The target is a cupin domain-containing protein annotated as an (S)-ureidoglycine aminohydrolase: MSQIGIEKGLSLQEAKRRGVFAWPTWECAASIFPWTYDADEECYLLEGRVEVTPEGGEPVSFGAGDYVRFPAGMSCTWRVIEPVRKHYVFR

The starting binder is a nanobody of 125 residues: QVQLVESGGGSVQAGGSLRLSCAASGYTRYIMMMGWFRQAPGKEREGVAALNKPLGTTYYADSVKGRFTVSLDNAKNTVYLQMNSLKPEDTALYYCAAAFGIVAYPLLPEEYKYWGQGTQVTVSA

Predicted starting complex, target first:
Amino acid sequence: MSQIGIEKGLSLQEAKRRGVFAWPTWECAASIFPWTYDADEECYLLEGRVEVTPEGGEPVSFGAGDYVRFPAGMSCTWRVIEPVRKHYVFR
Amino acid sequence: QVQLVESGGGSVQAGGSLRLSCAASGYTRYIMMMGWFRQAPGKEREGVAALNKPLGTTYYADSVKGRFTVSLDNAKNTVYLQMNSLKPEDTALYYCAAAFGIVAYPLLPEEYKYWGQGTQVTVSA
């Protein structure tokens, strides 16, 4: 089982090279909710501060400017501390 | 991207019941809020009921509490509004709405990005 991957502070140039800004967007108010990934997800956060805790794992924090990968099959709890806006794609 | 299709509207006498359905299709994976809104002639659109999908939490306007129930068939991506003990004041065009992610104010129309075309509910005395 793969872990959450984080590239902190991904440069704007690299985000553009990856085509991130053409991906759909997702917004979420401050909240706590359960989530299960049926597919791998990659995302680039434009705004927010988040703590994601995998089942049986340790919490992982990330926020604006971070590029994050979530593995298919992971169940977790999302804690949105500051409202999120992100681009995302499922793999 | 996301399409919402309402059904189940119609005419009924006061005290009767109707069940509205809203089927979501397209890019639905991140729909986390679904809500029912209504607009009577000459009035502003108002929230009726809403559902937070990940948590199963429901929200109701005071005017419908105890009479209306919102529910979800997750497999079909379909939300329902069971409307019991209908009153003439419930007469309106009913809209289904959806938002990606969780919203701060579930009964405010401004929080929702995707909307259906609406289905008419008419309650006669």

The site lies mostly on the target's strands and is rich in aromatic residues, including W26, F33, W35, Y88 and F90, with the charged D38, E41 and K86 among them. The nanobody reaches it with CDR1 (Y27, R29, Y30, M32), CDR2 (P54, L55) and CDR3 (F100, I102). Numbering is sequential along each chain and follows no antibody scheme.

Every structure and every change in binding described here comes from computation, not experiment. Each design adds a mutation to the incumbent, the best binder so far, and is compared with it.

## Design 1: V103->F

V103->F, in CDR3, is predicted to be strongly deleterious. The valine only grazes target A29, and with phenylalanine the complex cannot be modelled reliably. The ring may be too bulky here, though so light a contact offers little explanation. The starting binder remains the incumbent.

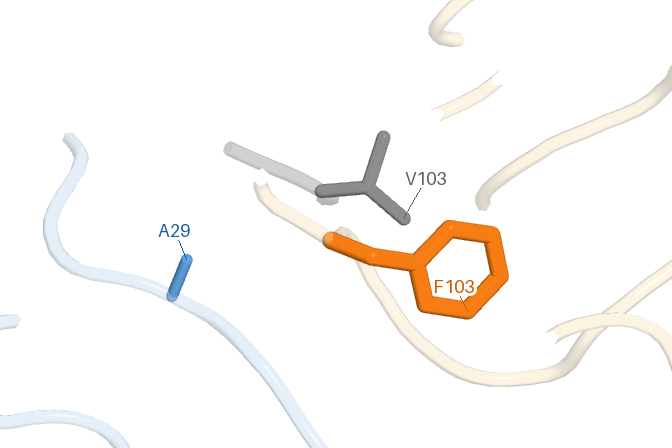
V103->F beside target A29, with the old side chain in gray, the new one in orange and target residues in blue. In every panel, a dashed line is a polar contact in that particular model; the description keeps to bonds found in a majority of the models.

## Design 2: R29->I

The CDR1 mutation R29->I is predicted to be neutral. Arginine lies against target D38 and F90 and forms a salt bridge with D38, whereas isoleucine keeps only the F90 contact. The salt bridge therefore seems dispensable, as those exposed to water often are. With nothing gained, R29 stays.

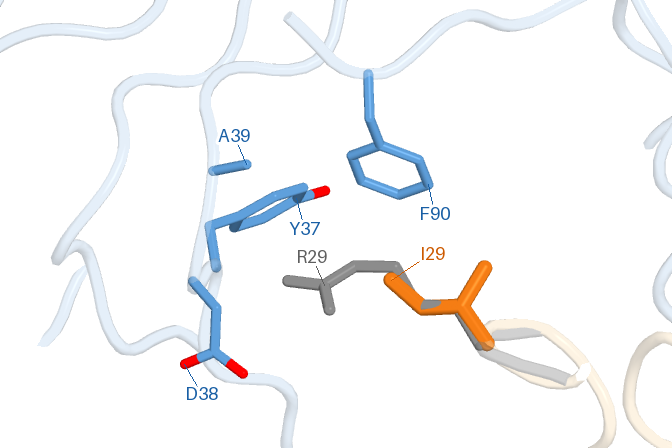
R29->I with target Y37, D38, A39 and F90.

## Design 3: F100->D

For F100->D in CDR3, the predicted effect is beneficial. Phenylalanine rests against target W26. Aspartate still does, and adds a hydrogen bond from its backbone to W26, while binder G101 gains a backbone-to-backbone bond with target E27. The smaller, polar residue may let the loop settle against the target strand. This design becomes the incumbent.

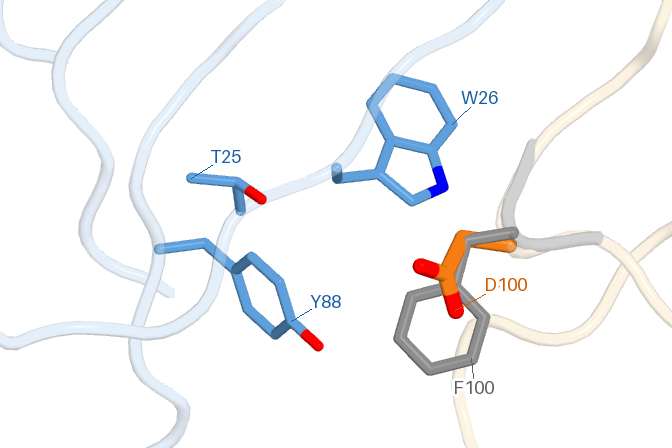
F100->D with target T25, W26 and Y88.

## Design 4: G101->F

Next door in CDR3, G101->F is predicted to be strongly deleterious. Glycine pairs its backbone with that of target E27, but the phenylalanine variant has no dependable binding pose. Glycine allows close approaches and backbone angles that other residues resist, and either could matter here. G101 is kept.

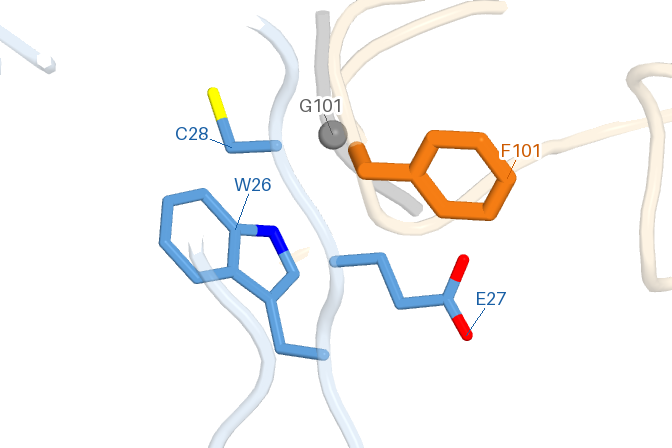
G101->F with target W26, E27 and C28.

## Design 5: Y30->S

A strongly deleterious effect is predicted for Y30->S in CDR1. The tyrosine nestles among target W26, W35, Y88 and F90, and both touches and hydrogen-bonds to E41 and K86. With serine, no convincing complex emerges. Serine has a hydroxyl too, but is probably too short to fill the space or reach those partners. The mutation is dropped.

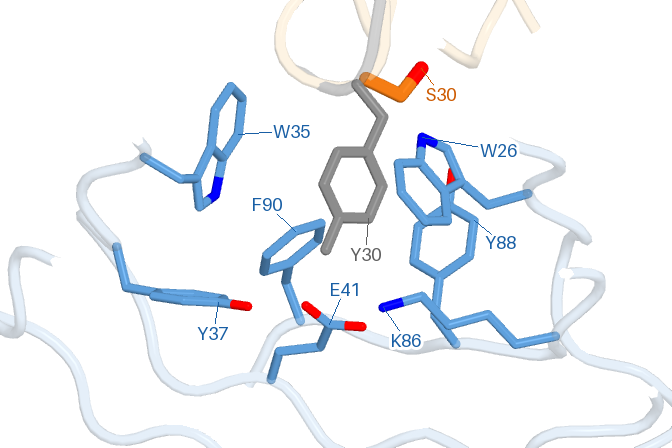
Y30->S laid onto the incumbent's pose, with target W26, W35, Y37, E41, K86, Y88 and F90.

## Design 6: Y30->F

Y30->F is also predicted to be strongly deleterious, and is discarded. Phenylalanine keeps the ring and removes only the hydroxyl, yet its binding pose is uncertain. This points to the hydrogen bonds with target E41 and K86: covering charged groups without offering them a polar partner is usually costly.

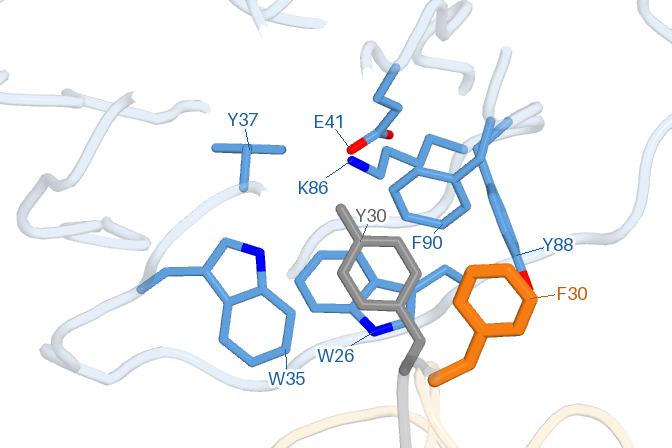
Y30->F laid onto the incumbent's pose, with target W26, W35, Y37, E41, K86, Y88 and F90.

## Design 7: Y30->E

With Y30->E, the prediction is again strongly deleterious, and no reliable pose is found. Glutamate could in principle pair with target K86, but it would bring a negative charge near E41 and give the surrounding aromatics no ring to lean on. The incumbent retains its tyrosine.

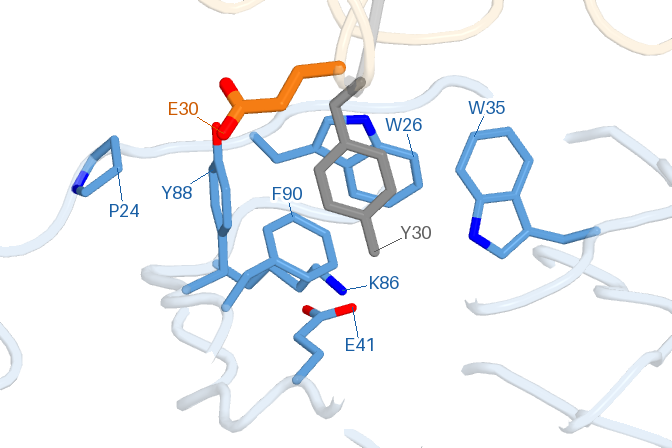
Y30->E laid onto the incumbent's pose, with target P24, W26, W35, E41, K86, Y88 and F90.

## Design 8: I102->E

In CDR3, I102->E is predicted to be deleterious. Isoleucine sits against target C28, S31 and F33, with its backbone bonded to that of target A29. Glutamate preserves the backbone bond and the S31 contact but leaves C28 and F33, a nonpolar patch that probably suits a charge poorly.

Elsewhere, binder Y30 loses target K86 and binder M32 loses target W35. New bonds from binder Y30 and D100 to target W26 and E27, respectively, evidently do not compensate. I102 stays.

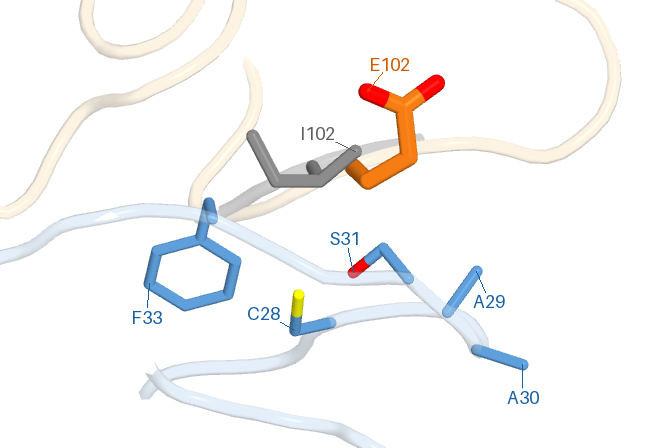
I102->E with target C28, A29, A30, S31 and F33.

## Design 9: I102->V

I102->V is predicted to be neutral. Though a carbon shorter, valine still meets target C28, S31 and F33 and keeps the backbone bond to A29, which may be all this position requires. Binder Y30 and K113 gain hydrogen bonds to target W26 and T25, respectively, while binder D100 loses its bond to W26. The incumbent is unchanged.

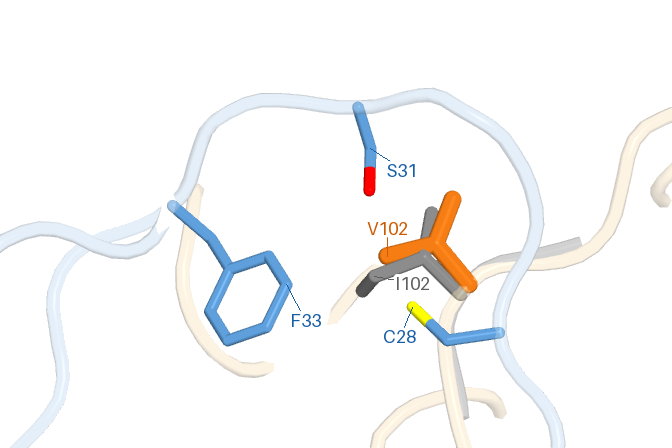
I102->V with target C28, S31 and F33.

## Design 10: I102->M

The prediction for I102->M is likewise neutral, so it is not adopted. Methionine reproduces the contacts of isoleucine. Binder D100 shifts its hydrogen bond from target W26 to the E27 backbone, and binder Y30 gains one to W26. Taken with valine and glutamate, this suggests that nonpolar character matters more at position 102 than exact shape.

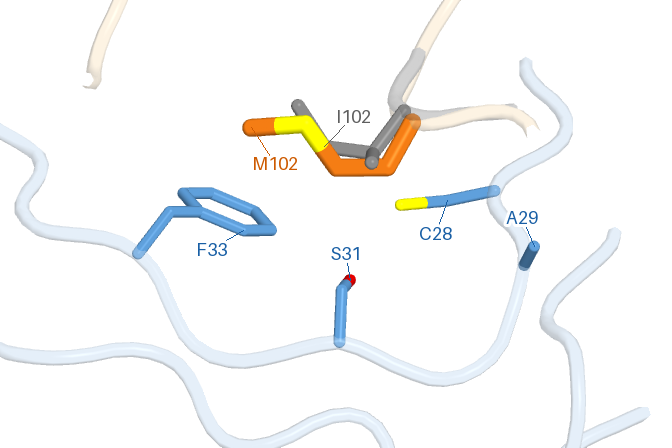
I102->M with target C28, A29, S31 and F33.

## Design 11: T28->I

T28->I, in CDR1, is predicted to be beneficial, and becomes the new incumbent. Neither residue touches the target consistently. Elsewhere, the backbone of binder Y30 bonds to target W26, binder D100 trades its W26 bond for one to the target E27 backbone, and binder K113 bonds to the target T25 backbone.

Isoleucine may influence how CDR1 sits. However, each of these changes also appears in a neutral design, so the contacts do not fully explain the gain.

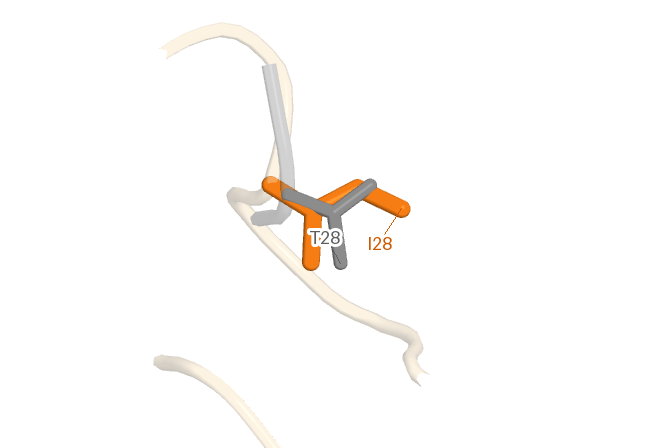
T28->I, with no target residue close enough to be drawn.

## Design 12: K113->Q

At the end of CDR3, K113->Q is predicted to be strongly deleterious. Lysine donates a hydrogen bond to the backbone of target T25, while the shorter, uncharged glutamine makes no lasting contact. The bonds from binder Y30 to target W26 and from binder D100 to target E27 also vanish. Lysine's reach or charge may hold this arrangement together, and it is kept.

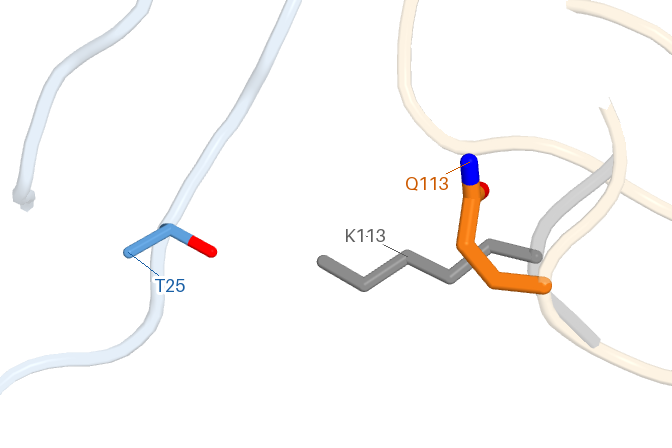
K113->Q with target T25.

## Design 13: Y30->I

Back in CDR1, Y30->I is predicted to be strongly deleterious. In the current incumbent, the tyrosine hydrogen-bonds to target Y37 as well as E41 and K86. Isoleucine has neither a flat ring nor a polar tip, which plausibly explains why no trustworthy complex is modelled. The incumbent stands.

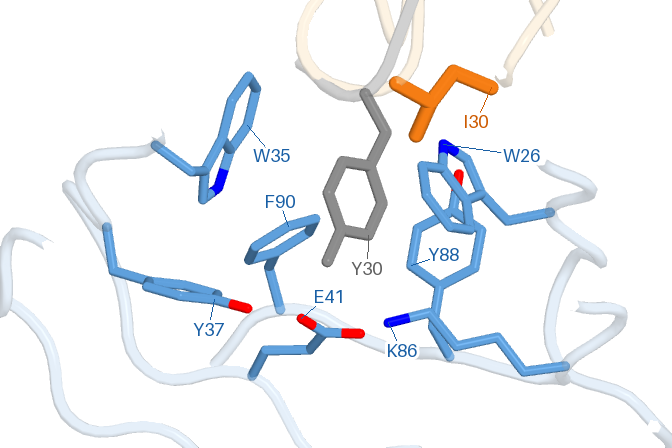
Y30->I laid onto the incumbent's pose, with target W26, W35, Y37, E41, K86, Y88 and F90.

## Design 14: A104->R

A neutral effect is predicted for A104->R in CDR3. Alanine and arginine both merely brush target A29. The long, charged side chain probably extends into solvent, where it neither clashes nor finds a partner. A104 is retained.

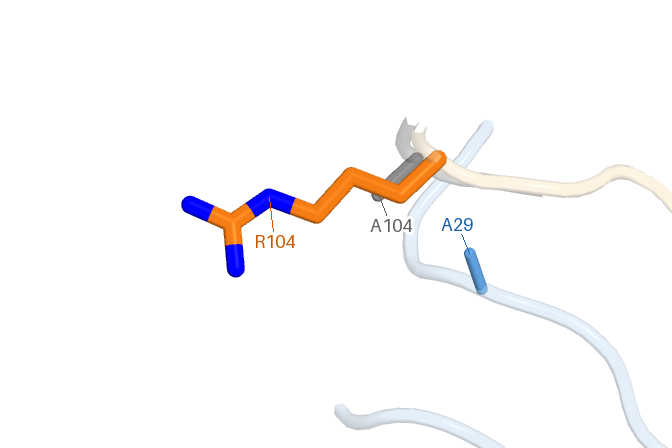
A104->R with target A29.

## Design 15: D100->N

D100->N is predicted to be deleterious. Aspartate lies against target W26 and bonds to the E27 backbone, whereas asparagine only skims T25, W26 and E27. Binder Y30, G101 and K113 also lose their hydrogen bonds to this strand.

The two side chains are nearly the same size, so being smaller than the original phenylalanine seems insufficient. The carboxylate, a strong hydrogen-bond acceptor, probably matters in itself. D100 stays.

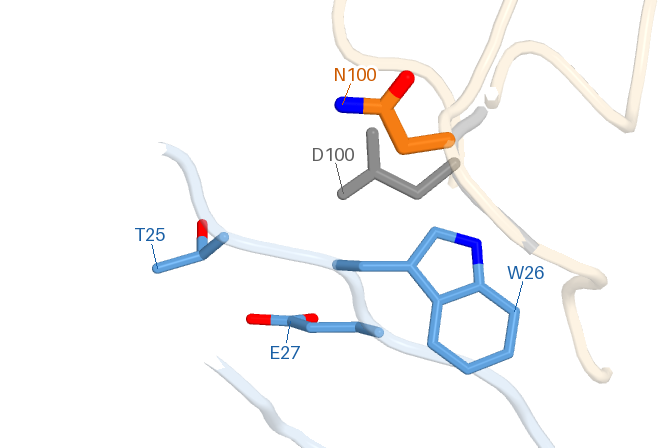
D100->N with target T25, W26 and E27.

## Design 16: Y27->F

For Y27->F in CDR1, the predicted effect is deleterious. In the incumbent, tyrosine contacts target P24 and Y88, but phenylalanine keeps only Y88. Binder D100 switches its bond from target E27 back to W26, and binder K113 releases target T25. The hydroxyl has no evident hydrogen bond to the target, but it may help seat the ring against P24. The mutation is set aside.

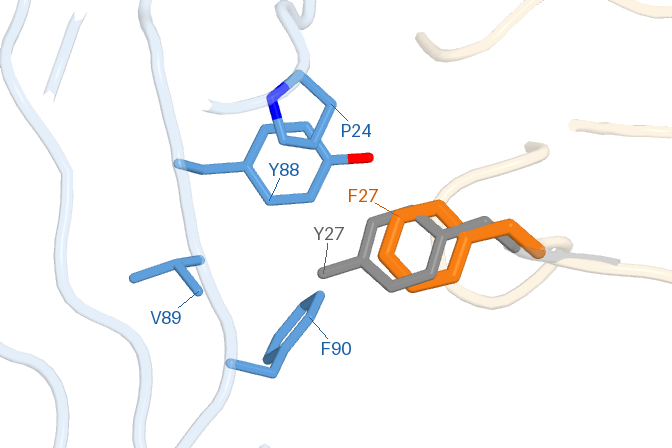
Y27->F with target P24, Y88, V89 and F90.

## Design 17: L55->A

The CDR2 mutation L55->A is predicted to be strongly deleterious. Leucine covers target F33 and P34, while alanine hardly reaches P34. Binder P54 picks up target W35, but binder D100 loses its hold on target W26 and E27, and binder Y30 loses its backbone bond to W26. Leucine's nonpolar bulk seems to steady the wider interface, and it remains in place.

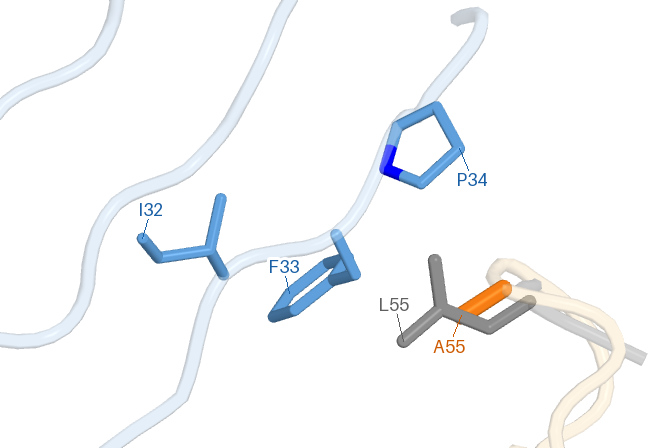
L55->A with target I32, F33 and P34.

## Design 18: Y30->T

Y30->T is predicted to be strongly deleterious, and is not kept. The tyrosine spans the aromatic pocket to reach target Y37, E41 and K86, whereas threonine yields no credible pose. As with serine, a hydroxyl close to the backbone is apparently no substitute for one at the far end of a ring.

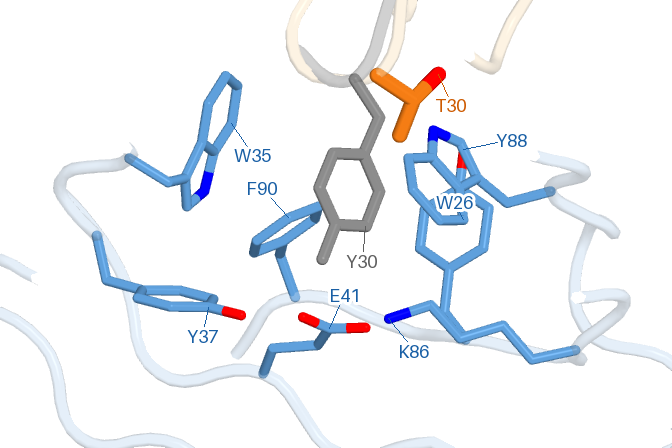
Y30->T laid onto the incumbent's pose, with target W26, W35, Y37, E41, K86, Y88 and F90.

## The final design

The best binder overall is design 11, which carries F100->D and T28->I. Its modelled interface is reliable, and it is predicted to bind far better than the starting nanobody.

Its sequence is: QVQLVESGGGSVQAGGSLRLSCAASGYIRYIMMMGWFRQAPGKEREGVAALNKPLGTTYYADSVKGRFTVSLDNAKNTVYLQMNSLKPEDTALYYCAAADGIVAYPLLPEEYKYWGQGTQVTVSA

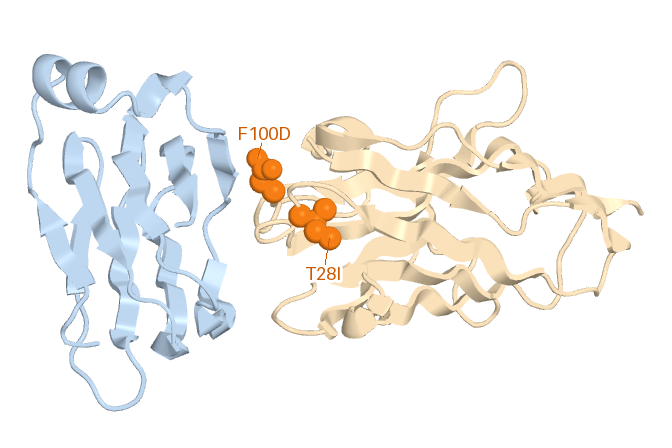
The final complex, with the target in pale blue, the binder in pale orange and the mutated side chains as orange spheres.

## What this target wants

The predictions favor tyrosine at binder position 30 above all, with its ring among target W26, W35, Y88 and F90 and its hydroxyl reaching Y37, E41 and K86. Every replacement tried, even phenylalanine, is strongly deleterious in the models. Tyrosine is also preferred at binder position 27, against target P24 and Y88.

Along the target strand from T25 to E27, the predictions favor hydrogen bonds to the backbone, supplied by binder D100, G101 and K113. They argue against phenylalanine or asparagine at 100, a bulky ring at 101 and glutamine at 113.

Around target F33, they favor nonpolar side chains: leucine over alanine at binder position 55, and isoleucine, valine or methionine over glutamate at 102. Binder M32 and P54 also contact this patch, but are untested.

At the margins, binder positions 29 and 104 tolerate the mutations tried, and isoleucine is favored at 28 despite making no steady contact. A light contact does not guarantee free space, however, and the predictions advise against phenylalanine at binder position 103.